Q: The target is genomic island nu Sa alpha2, and the binder is an antibody Fv.

Target sequence: MNTFHIALKRLPEEVQEMIMDKKLNDVLMYFMEHEVQDYYLMKYLSNIAHLKDEVEYHEMVASIYHFHFNYEVDAYDAAYYHYWRSLELTSFKDIELLEEFLQILDEPDFDIIEAENIEYIKNQIRLLKR

Starting design: VH: QVQLQESGPGLVKPSETLSLTCTVSGFSVSSDFWHWVRQAPGKGLEWLGVIFPGGSIYYNTPFTSRLTISVDTSKNQFSLKLSSVTAADTAVYYCARLTGTDNSHWGQGTLVTVSS VL: EIVLTQSPDFQSVTPKEKVTITCRASQSLYKSLHWYQQKPDQSPKLLIKHASTLQSGIPSRFSGSGSGTDFTLTINSLEAEDAATYYCQQSFSPRYTFGQGTKLEIK

The predicted pose of the binder on its target:
């Protein structure tokens, strides 16, 4: 049994099925509709995202931190981390992700972001739109 | 399979410019983050700088006045120039692919000695 | 500048014992902290990424933990081949930094 399956088995069965079926967009809706309160589940979802290290997984995890668990102390830091990883995985060449990321940074709760990273994102967008 | 290999002179005179090239195979040099790291004999790893996709460059702060990192996309290479070297710049120099730590790849390292 | 401070600088260890190495950051990194092993005359080798994710091919006796400012690398039953220098490295900033290193020797 590999580490992916160990983490997967710690999740609710419905979420396990969504992940196995690659229905990652459904996982946020499951958390919101069922009012999932067990924040510790994010440890397992984050581990899955790190093991797969693909844009879809990081976006799923970021969105759950950002939109469902946004009251938790470290949730905005965690969301930022996974959003930034999605940009890295696309080599900062996906204009839609870059623009979405800048929109998110305007939110006051994303207050730990270094100015150099913001300037880099803006410069990447300018370069790609030429 | 991403592979990195450093090349350049192993001996540099004080006050001159240290120049190294890293040849990348198995991946496009324009599509990722490329790092230089050095290690003085018996000392720890010292990060020197990185070039980002799109050409933005970040240097370790003490090196900003002496260090230049550049890319040659036609040869799939990136390079390091360190000006005004002293004996303190004697080290093994590594090129590396470090971003996100998935697929961490290092060159074998090349010793550069600064001596008269 | 993000400073990473490792403890201890050096440790001489009996085989099969548990070894703990710590890395403390000058600001929160969340999970953007990674561990490397370097043996003499070799390039560094990635052991642990993102604080706790074991790299493929690394023995299960290695584990990482922590988030924020305090991180730990653990070797649960030290083997002779684990004699090396260990570094933490942060990727939270575009300006990476390494810890000063921890050298492990076998008695």
């Amino acid at each position: 049994m590999n580490t992916f399956h160990i983490a997967l088995k710690r999740l609710p069965e419905e979420v396990q099925e969504m992940i196995m079926d690659k229905k990652l967009n459904d996982v946020l809706m499951y958390f919101m509709e069922h009012e999932v309160q067990d924040y510790y589940l994010m440890k397992y979802l984050s581990n899955i995202a790190h093991l797969k290290d693909e844009v879809e997984y990081h976006e799923m995890v970021a969105s759950i931190y950002h939109f469902h668990f946004n009251y938790e102390v470290d949730a905005y830091d965690a969301a930022y981390y996974h959003y930034w990883r999605s940009l890295e995985l696309t080599s900062f060449k996906d204009i839609e992700l870059l623009e979405e990321f800048l929109q998110i940074l305007d939110e006051p709760d994303f207050d730990i972001i270094e100015a150099e990273n913001i300037e880099y994102i803006k410069n990447q967008i300018r370069l790609l739109k030429r | 399979q991403v592979q990195l290999q450093e090349s350049g002179p192993g001996l540099v005179k004080p006050s001159e410019t240290l120049s190294l090239t890293c040849t990348v195979s198995g991946f496009s040099v324009s599509s990722d983050f490329w790092h230089w790291v050095r290690q003085a004999p018996g000392k720890g790893l010292e990060w020197l700088g990185v070039i980002f996709p799109g050409g933005s460059i970040y240097y370790n702060t003490p090196f900003t006045s002496r260090l230049t990192i550049s890319v040659d996309t036609s040869k799939n290479q990136f390079s390091l120039k360190l000006s005004s070297v002293t004996a303190a710049d004697t080290a093994v120099y590594y090129c590396a692919r470090l971003t996100g730590t998935d697929n961490s790849h290092w060159g074998q390292g090349t010793l550069v000695t600064v001596s008269s | 500048e993000i400073v990473l401070t490792q403890s201890p600088d050096f440790q001489s260890v009996t085989p099969k014992e548990k070894v703990t190495i710590t890395c403390r950051a000058s600001q929160s990194l969340y999970k953007s902290l990674h561990w490397y092993q370097q043996k003499p005359d070799q390039s560094p080798k990635l052991l642990i990424k993102h604080a706790s994710t074991l790299q493929s091919g690394i023995p299960s006796r290695f584990s990482g933990s922590g988030s924020g400012t305090d991180f730990t690398l653990t070797i649960n039953s030290l083997e002779a081949e684990d004699a090396a220098t260990y570094y933490c490295q942060q990727s939270f900033s575009p300006r990476y930094t390494f810890g000063q290193g921890t050298k492990l020797e076998i008695k």

How does this design sit?

A: All structures and outcomes here are computed predictions rather than measurements. Numbering is sequential along each chain; H: and L: mark the heavy and light chains, and unprefixed residues are the target's.

CDR-H1 meets the loop at Ser91 and Phe92, CDR-H2 lies against helical Glu116 and Tyr120, and CDR-H3 reaches Glu88. CDR-L1 and CDR-L2 flank Tyr81, while CDR-L3 runs from Ile112 to Asn117. Each trial modifies the baseline, the best design so far.

Q: Trial 1 is H:S31D/H:S56T. The H:Ser31 backbone hydrogen-bonds to Ser91, and H:Ser56 rests against Tyr120. What happens?

A: The pair scores far above the start and becomes the baseline. Both contacts persist, and H:Asp31 adds a salt bridge to Lys93. That charge pairing plausibly helps, though neither substitution is tested alone.

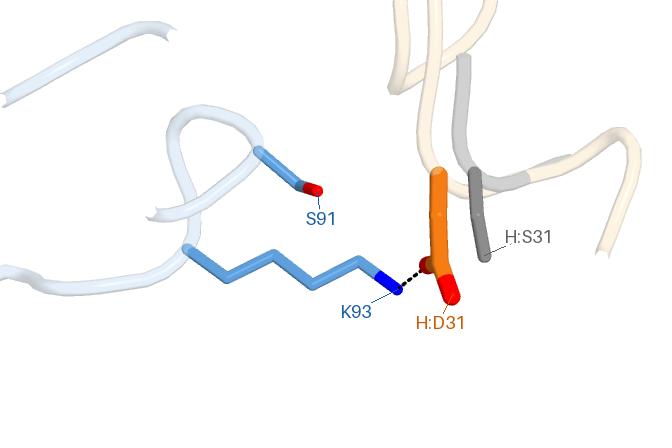
H:S31D beside Ser91 and Lys93, with the old side chain gray, the new one orange and target residues blue. Only one of the repeated predictions is pictured each time, with dashes for its possible hydrogen bonds; the discussion ignores those that don't recur across predictions.

Q: Trial 2 is H:Y58W/L:S52L. H:Tyr58 lies against Glu116 and hydrogen-bonds to its backbone, while L:Ser52 grazes Asn47. How does it fare?

A: It scores below the baseline. H:Trp58 still contacts Glu116 without the hydrogen bond, L:Leu52 stays peripheral, and L:Thr53 loses contact with His50. The extra bulk seems to offer nothing in return.

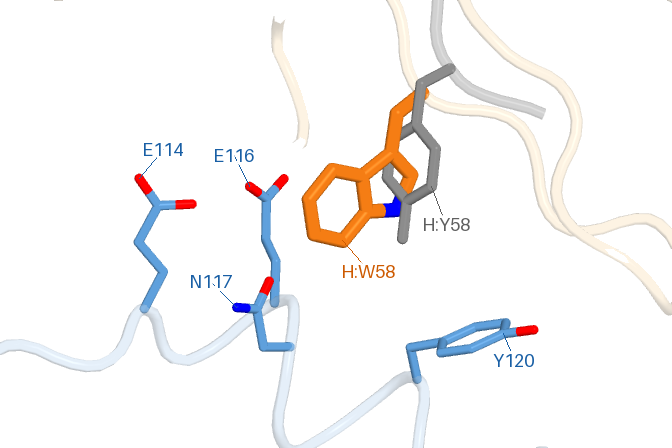
H:Y58W with Glu114, Glu116, Asn117 and Tyr120.

Q: What about trial 3, H:Y58N/L:H50K? It replaces the same tyrosine along with L:His50, which contacts the target's His50 and Tyr81 and hydrogen-bonds to the latter.

A: This is predicted to be very damaging. No reliable binding arrangement emerges, so the contacts cannot explain the result.

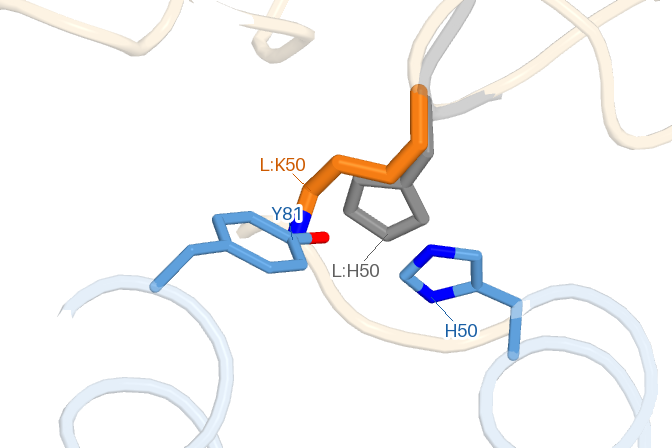
L:H50K overlaid on the earlier design's pose, near His50 and Tyr81.

Q: Trial 4, H:Y58W/H:G100Y, changes the tyrosine at Glu116 and a glycine that skims Arg85. What follows?

A: It is expected to hurt. H:Trp58 contacts Glu116 and Asn117, but H:Tyr100 only brushes Asp53 and Arg85, and CDR-L2 loses packing against His50 and Tyr81. Tryptophan may fit position 58 poorly, although both of its trials include another substitution.

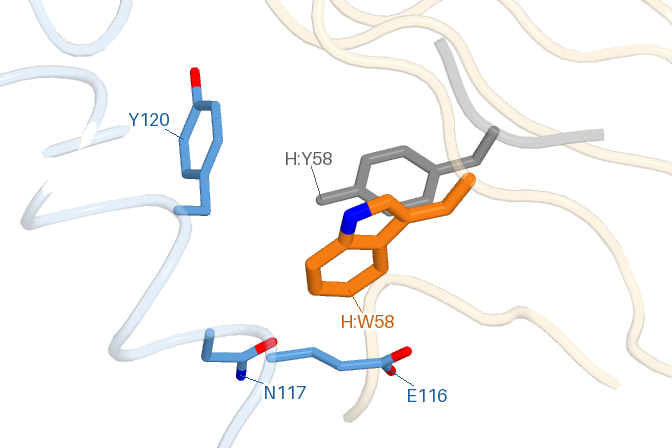
H:Y58W with Glu116, Asn117 and Tyr120.

Q: Trial 5 is H:Y58G/H:T99W. H:Tyr58 holds Glu116, while H:Thr99 has no consistent contact in this baseline. What is the prediction?

A: The pair is predicted to be advantageous and carries forward. H:Trp99 lies against Arg85 and Glu88, H:Gly58 only grazes Tyr120, and CDR-H2 trades some Tyr120 contacts for Gln124. The indole may cover the aliphatic parts of the two charged side chains, but the credit cannot be divided.

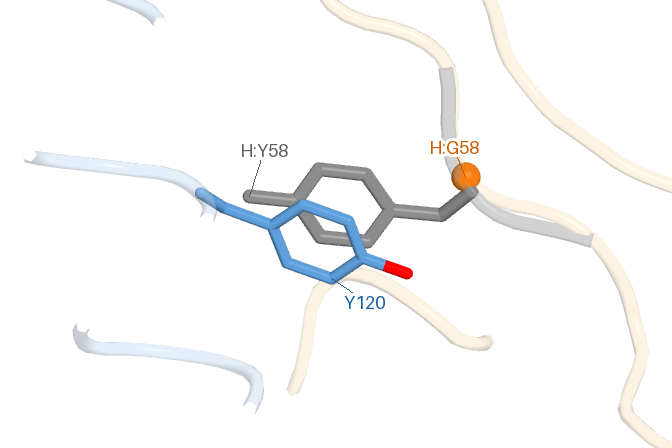
H:Y58G near Tyr120, with the old binder overlaid on the new pose.

Q: Trial 6 is L:Y30F/L:R95Y. L:Tyr30 hydrogen-bonds to Tyr65 and nestles against Asp77, Ala78 and Tyr81; L:Arg95 forms a salt bridge with Glu116. How does it score?

A: Far below the baseline. L:Phe30 retains Ala78 and Tyr81 but has no hydroxyl for Tyr65, and L:Tyr95 hardly reaches Glu116. Losing two polar interactions without compensating contacts is the likely cost.

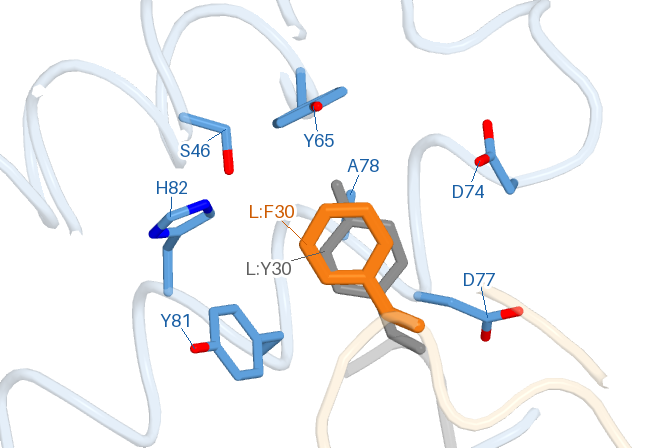
L:Y30F with Tyr65, Asp77, Ala78 and Tyr81.

Q: Trial 7, H:F52I/L:Y30F, replaces that same tyrosine and H:Phe52, which contacts Phe92 and Gln124. What results?

A: It is expected to hurt badly, and the complex cannot be modelled confidently. The missing hydroxyl is again a suspect, as is the lost ring at heavy position 52.

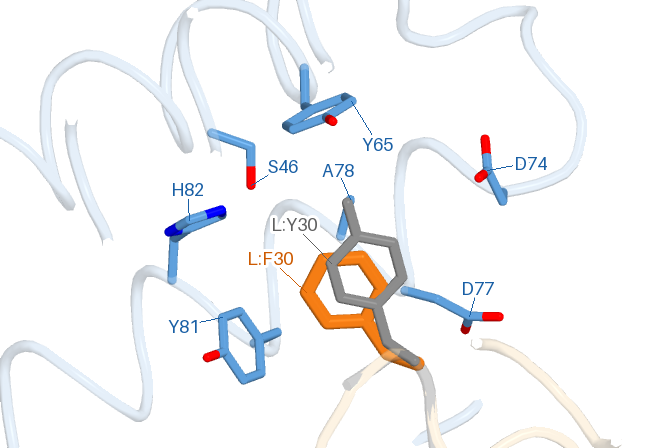
L:Y30F overlaid on the earlier design's pose, near Tyr65, Asp77, Ala78 and Tyr81.

Q: And trial 8, H:S30E/H:T56S? H:Ser30 brushes Lys93, while H:Thr56 rests on Tyr120 and hydrogen-bonds to Asn123 and Gln124.

A: It scores below the baseline. H:Glu30 forms no salt bridge, and H:Ser56 only skims Tyr120 and Leu127. Threonine's methyl group may supply packing and orient its hydroxyl, though the paired change leaves this uncertain.

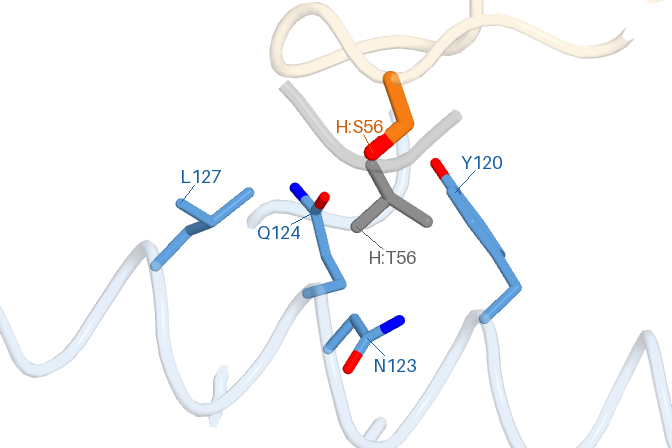
H:T56S with Tyr120, Asn123, Gln124 and Leu127.

Q: Trial 9 is L:Y30T alone, at the tyrosine spanning Tyr65, Asp77, Ala78 and Tyr81. What does it do?

A: It is predicted to be severely damaging, with no dependable pose. Threonine has a hydroxyl but probably lacks both the reach to Tyr65 and the surface to cover the neighboring helix.

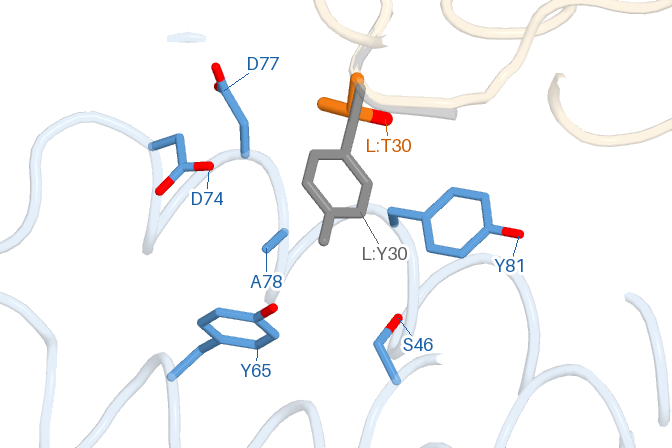
L:Y30T overlaid on the earlier design's pose, near Tyr65, Asp77, Ala78 and Tyr81.

Q: Trial 10 is H:F33V, where the phenylalanine contacts Ser91 and Phe92. How does it compare?

A: It scores above the baseline and replaces it. H:Val33 keeps the Ser91 contact, and neighboring H:Asp32 gains a hydrogen bond to that serine. A smaller side chain may let the loops settle together, even though a few light-chain contacts disappear.

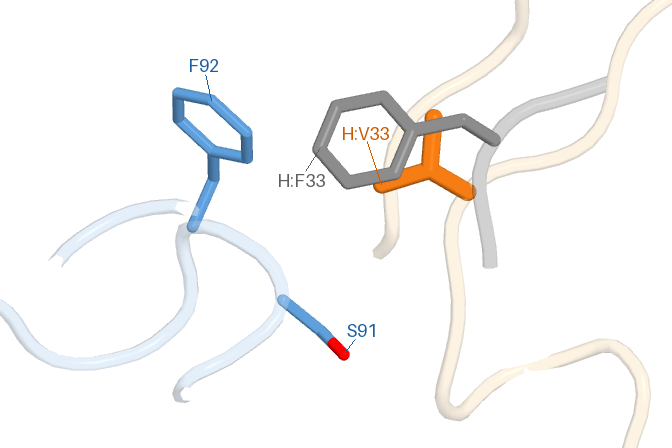
H:F33V with Ser91 and Phe92.

Q: Trial 11 is H:F52H/L:T53V. H:Phe52 meets Phe92 and Gln124, and L:Thr53 now just grazes His50. What changes?

A: The pair is predicted to be tolerated, scoring about level, so the baseline stays. H:His52 contacts Phe92 and Tyr120, hydrogen-bonding to the latter, and L:Val53 rests against His50. These gains may simply offset the lost Gln124 contact.

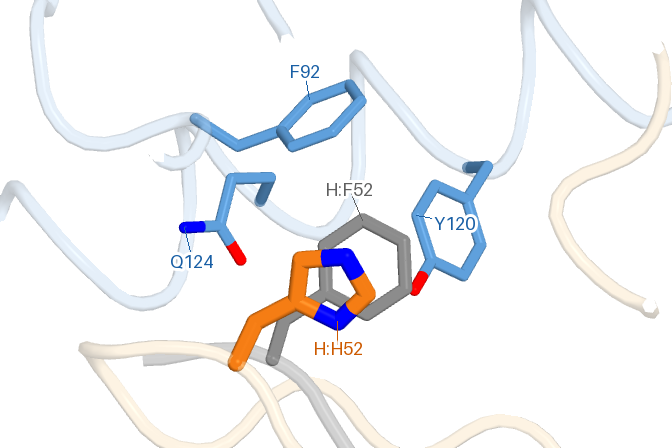
H:F52H with Phe92, Tyr120 and Gln124.

Q: Trial 12 is H:G54P/L:F92Y. The H:Gly54 backbone hydrogen-bonds to Arg130, and L:Phe92 holds Tyr80 through packing and a backbone hydrogen bond. What is expected?

A: It scores far below the baseline. H:Pro54 meets Leu127 and Leu128 instead, L:Tyr92 stays against Tyr80 but switches its backbone bond to Asn117, and L:Ser91 loses its bond to Trp84. Disturbed backbone geometry in either loop could be responsible.

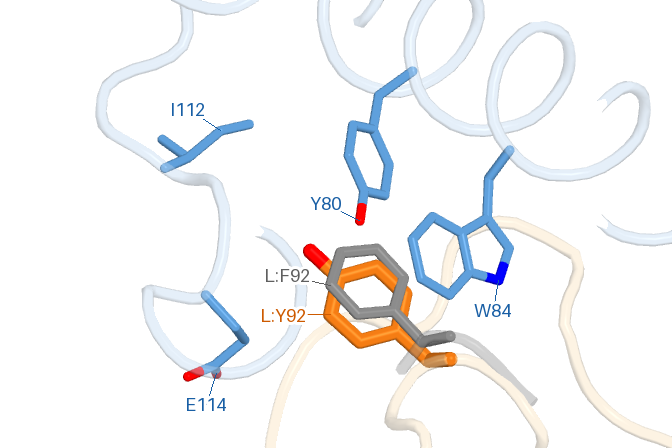
L:F92Y with Tyr80, Trp84, Ile112 and Glu114.

Q: Trial 13 is H:F52W/L:R95W. H:Phe52 contacts Phe92 and Gln124; L:Arg95 pairs with Glu116 and hydrogen-bonds to Tyr120. How does it fare?

A: It is expected to help and becomes the baseline. H:Trp52 reaches Trp84, Phe92, Tyr120, Ile121 and Gln124, while L:Trp95 lies along Glu116, Asn117 and Tyr120. Together, the broad rings appear to outweigh the lost salt bridge.

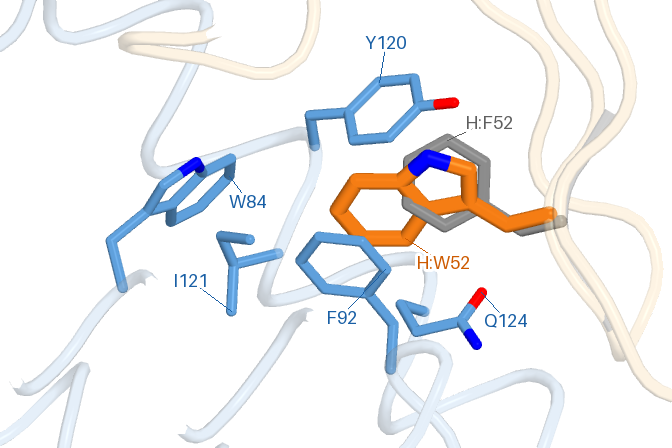
H:F52W with Trp84, Phe92, Tyr120, Ile121 and Gln124.

Q: What of trial 14, H:G54N/L:Y96R? H:Gly54 now skims Leu127, Leu128 and Arg130, and L:Tyr96 lightly touches Glu88.

A: It is predicted to be highly damaging and yields no trustworthy pose. Such faint contacts do not explain this; either original residue might support its loop's shape.

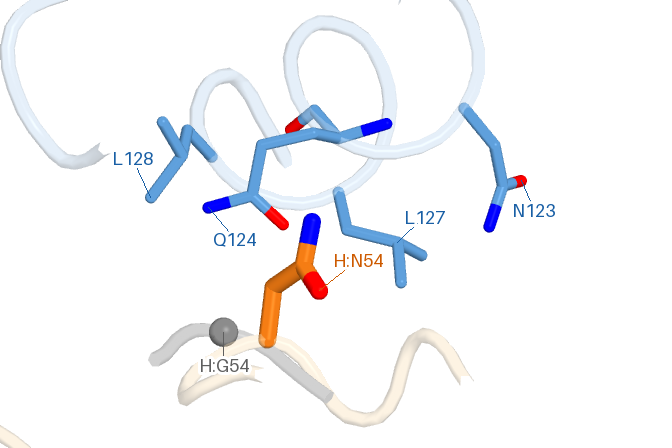
H:G54N overlaid on the earlier design's pose, near Asn123, Gln124, Leu127 and Leu128.

Q: Trial 15 is L:S93F, at a serine grazing Tyr80, Trp84 and Asn117. What happens?

A: It scores far below the baseline, and the binder's placement is uncertain. There may be too little room for a ring among those neighbors.

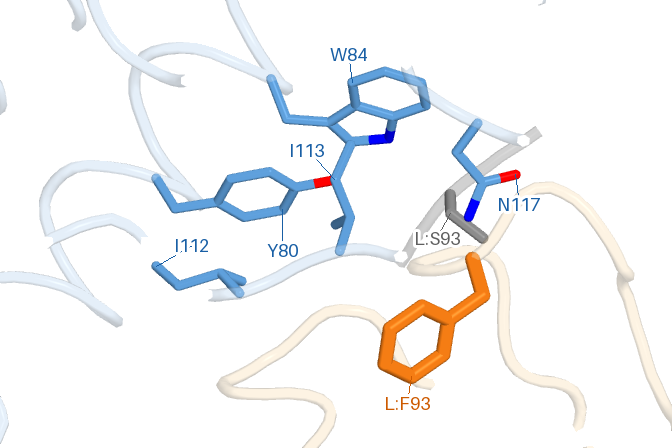
L:S93F overlaid on the earlier design's pose, near Tyr80, Trp84 and Asn117.

Q: Trial 16 is L:F92A. The ring contacts Tyr80, Ile112 and Ile113, and the backbone hydrogen-bonds to Tyr80. What is the effect?

A: It is expected to hurt greatly. L:Ala92 makes only a backbone bond to Asn117, and H:Trp52 loses Trp84. Alanine is probably too small to cover this hydrophobic patch.

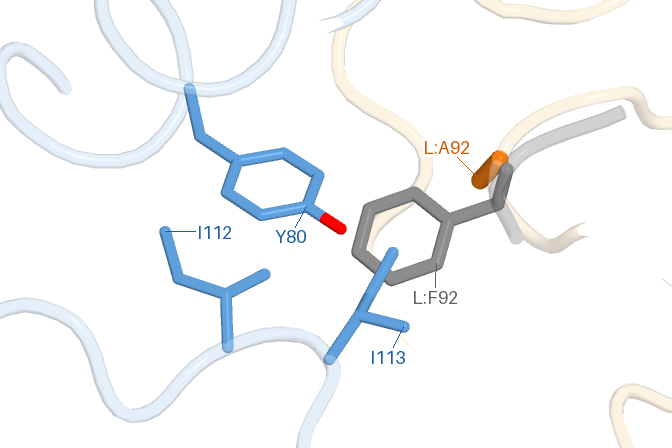
L:F92A with Tyr80, Ile112 and Ile113.

Q: Trial 17 is L:S91N, where the serine's backbone hydrogen-bonds to Trp84. How does it score?

A: Far below the baseline. L:Asn91 keeps that bond and adds one to Glu88, but H:Trp99 loses its packing against Arg85. Crowding is possible, though the contacts hardly explain so large a drop.

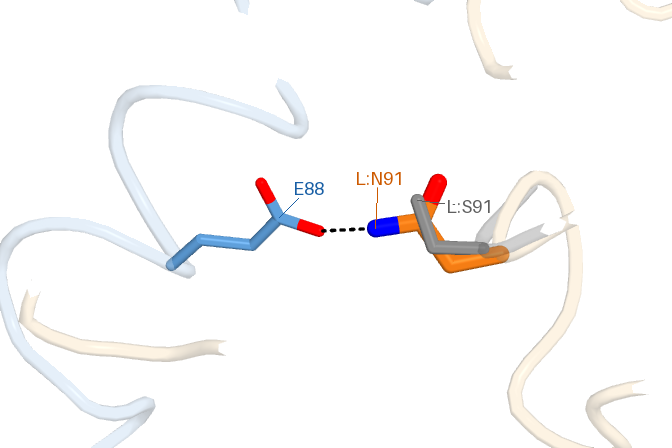
L:S91N with Glu88.

Q: Which design is best overall?

A: The trial 13 design, which scores far above the start and has a confidently predicted interface. It carries H:S31D/H:F33V/H:F52W/H:S56T/H:Y58G/H:T99W/L:R95W.

Its sequence: VH: QVQLQESGPGLVKPSETLSLTCTVSGFSVSDDVWHWVRQAPGKGLEWLGVIWPGGTIGYNTPFTSRLTISVDTSKNQFSLKLSSVTAADTAVYYCARLWGTDNSHWGQGTLVTVSS VL: EIVLTQSPDFQSVTPKEKVTITCRASQSLYKSLHWYQQKPDQSPKLLIKHASTLQSGIPSRFSGSGSGTDFTLTINSLEAEDAATYYCQQSFSPWYTFGQGTKLEIK

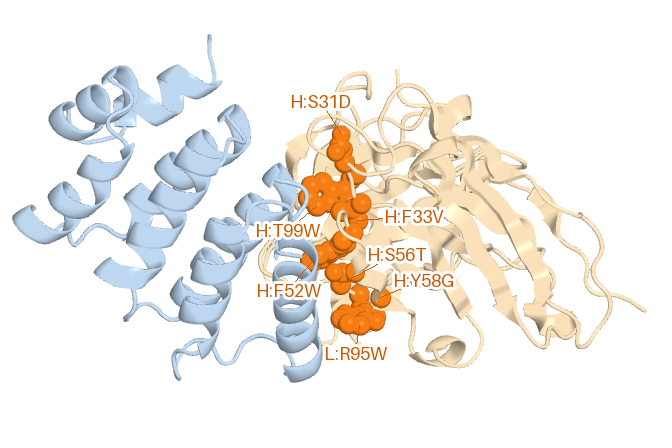
The whole final complex, with the target pale blue, the binder pale orange and side chains differing from the start as orange spheres.

Q: What does this target want from a binder?

A: The predictions favor aromatic side chains against its helices. Single substitutions best support L:Tyr30, reaching Tyr65 and Tyr81, and L:Phe92, covering Tyr80, Ile112 and Ile113. Paired substitutions support H:Trp52 between Trp84, Phe92 and Tyr120, H:Trp99 over Arg85 and Glu88, and L:Trp95 along Glu116 to Tyr120. They also point to acidic H:Asp31 opposite Lys93 and a branched hydroxyl side chain, H:Thr56, beside Gln124.

Around these, the predictions favor small residues: H:Val33, L:Ser91 and L:Ser93, and less certainly H:Gly54 and H:Gly58. They disfavor removing the rings at light positions 30 and 92, enlarging the two CDR-L3 serines, and giving up polar contacts without gaining packing in return.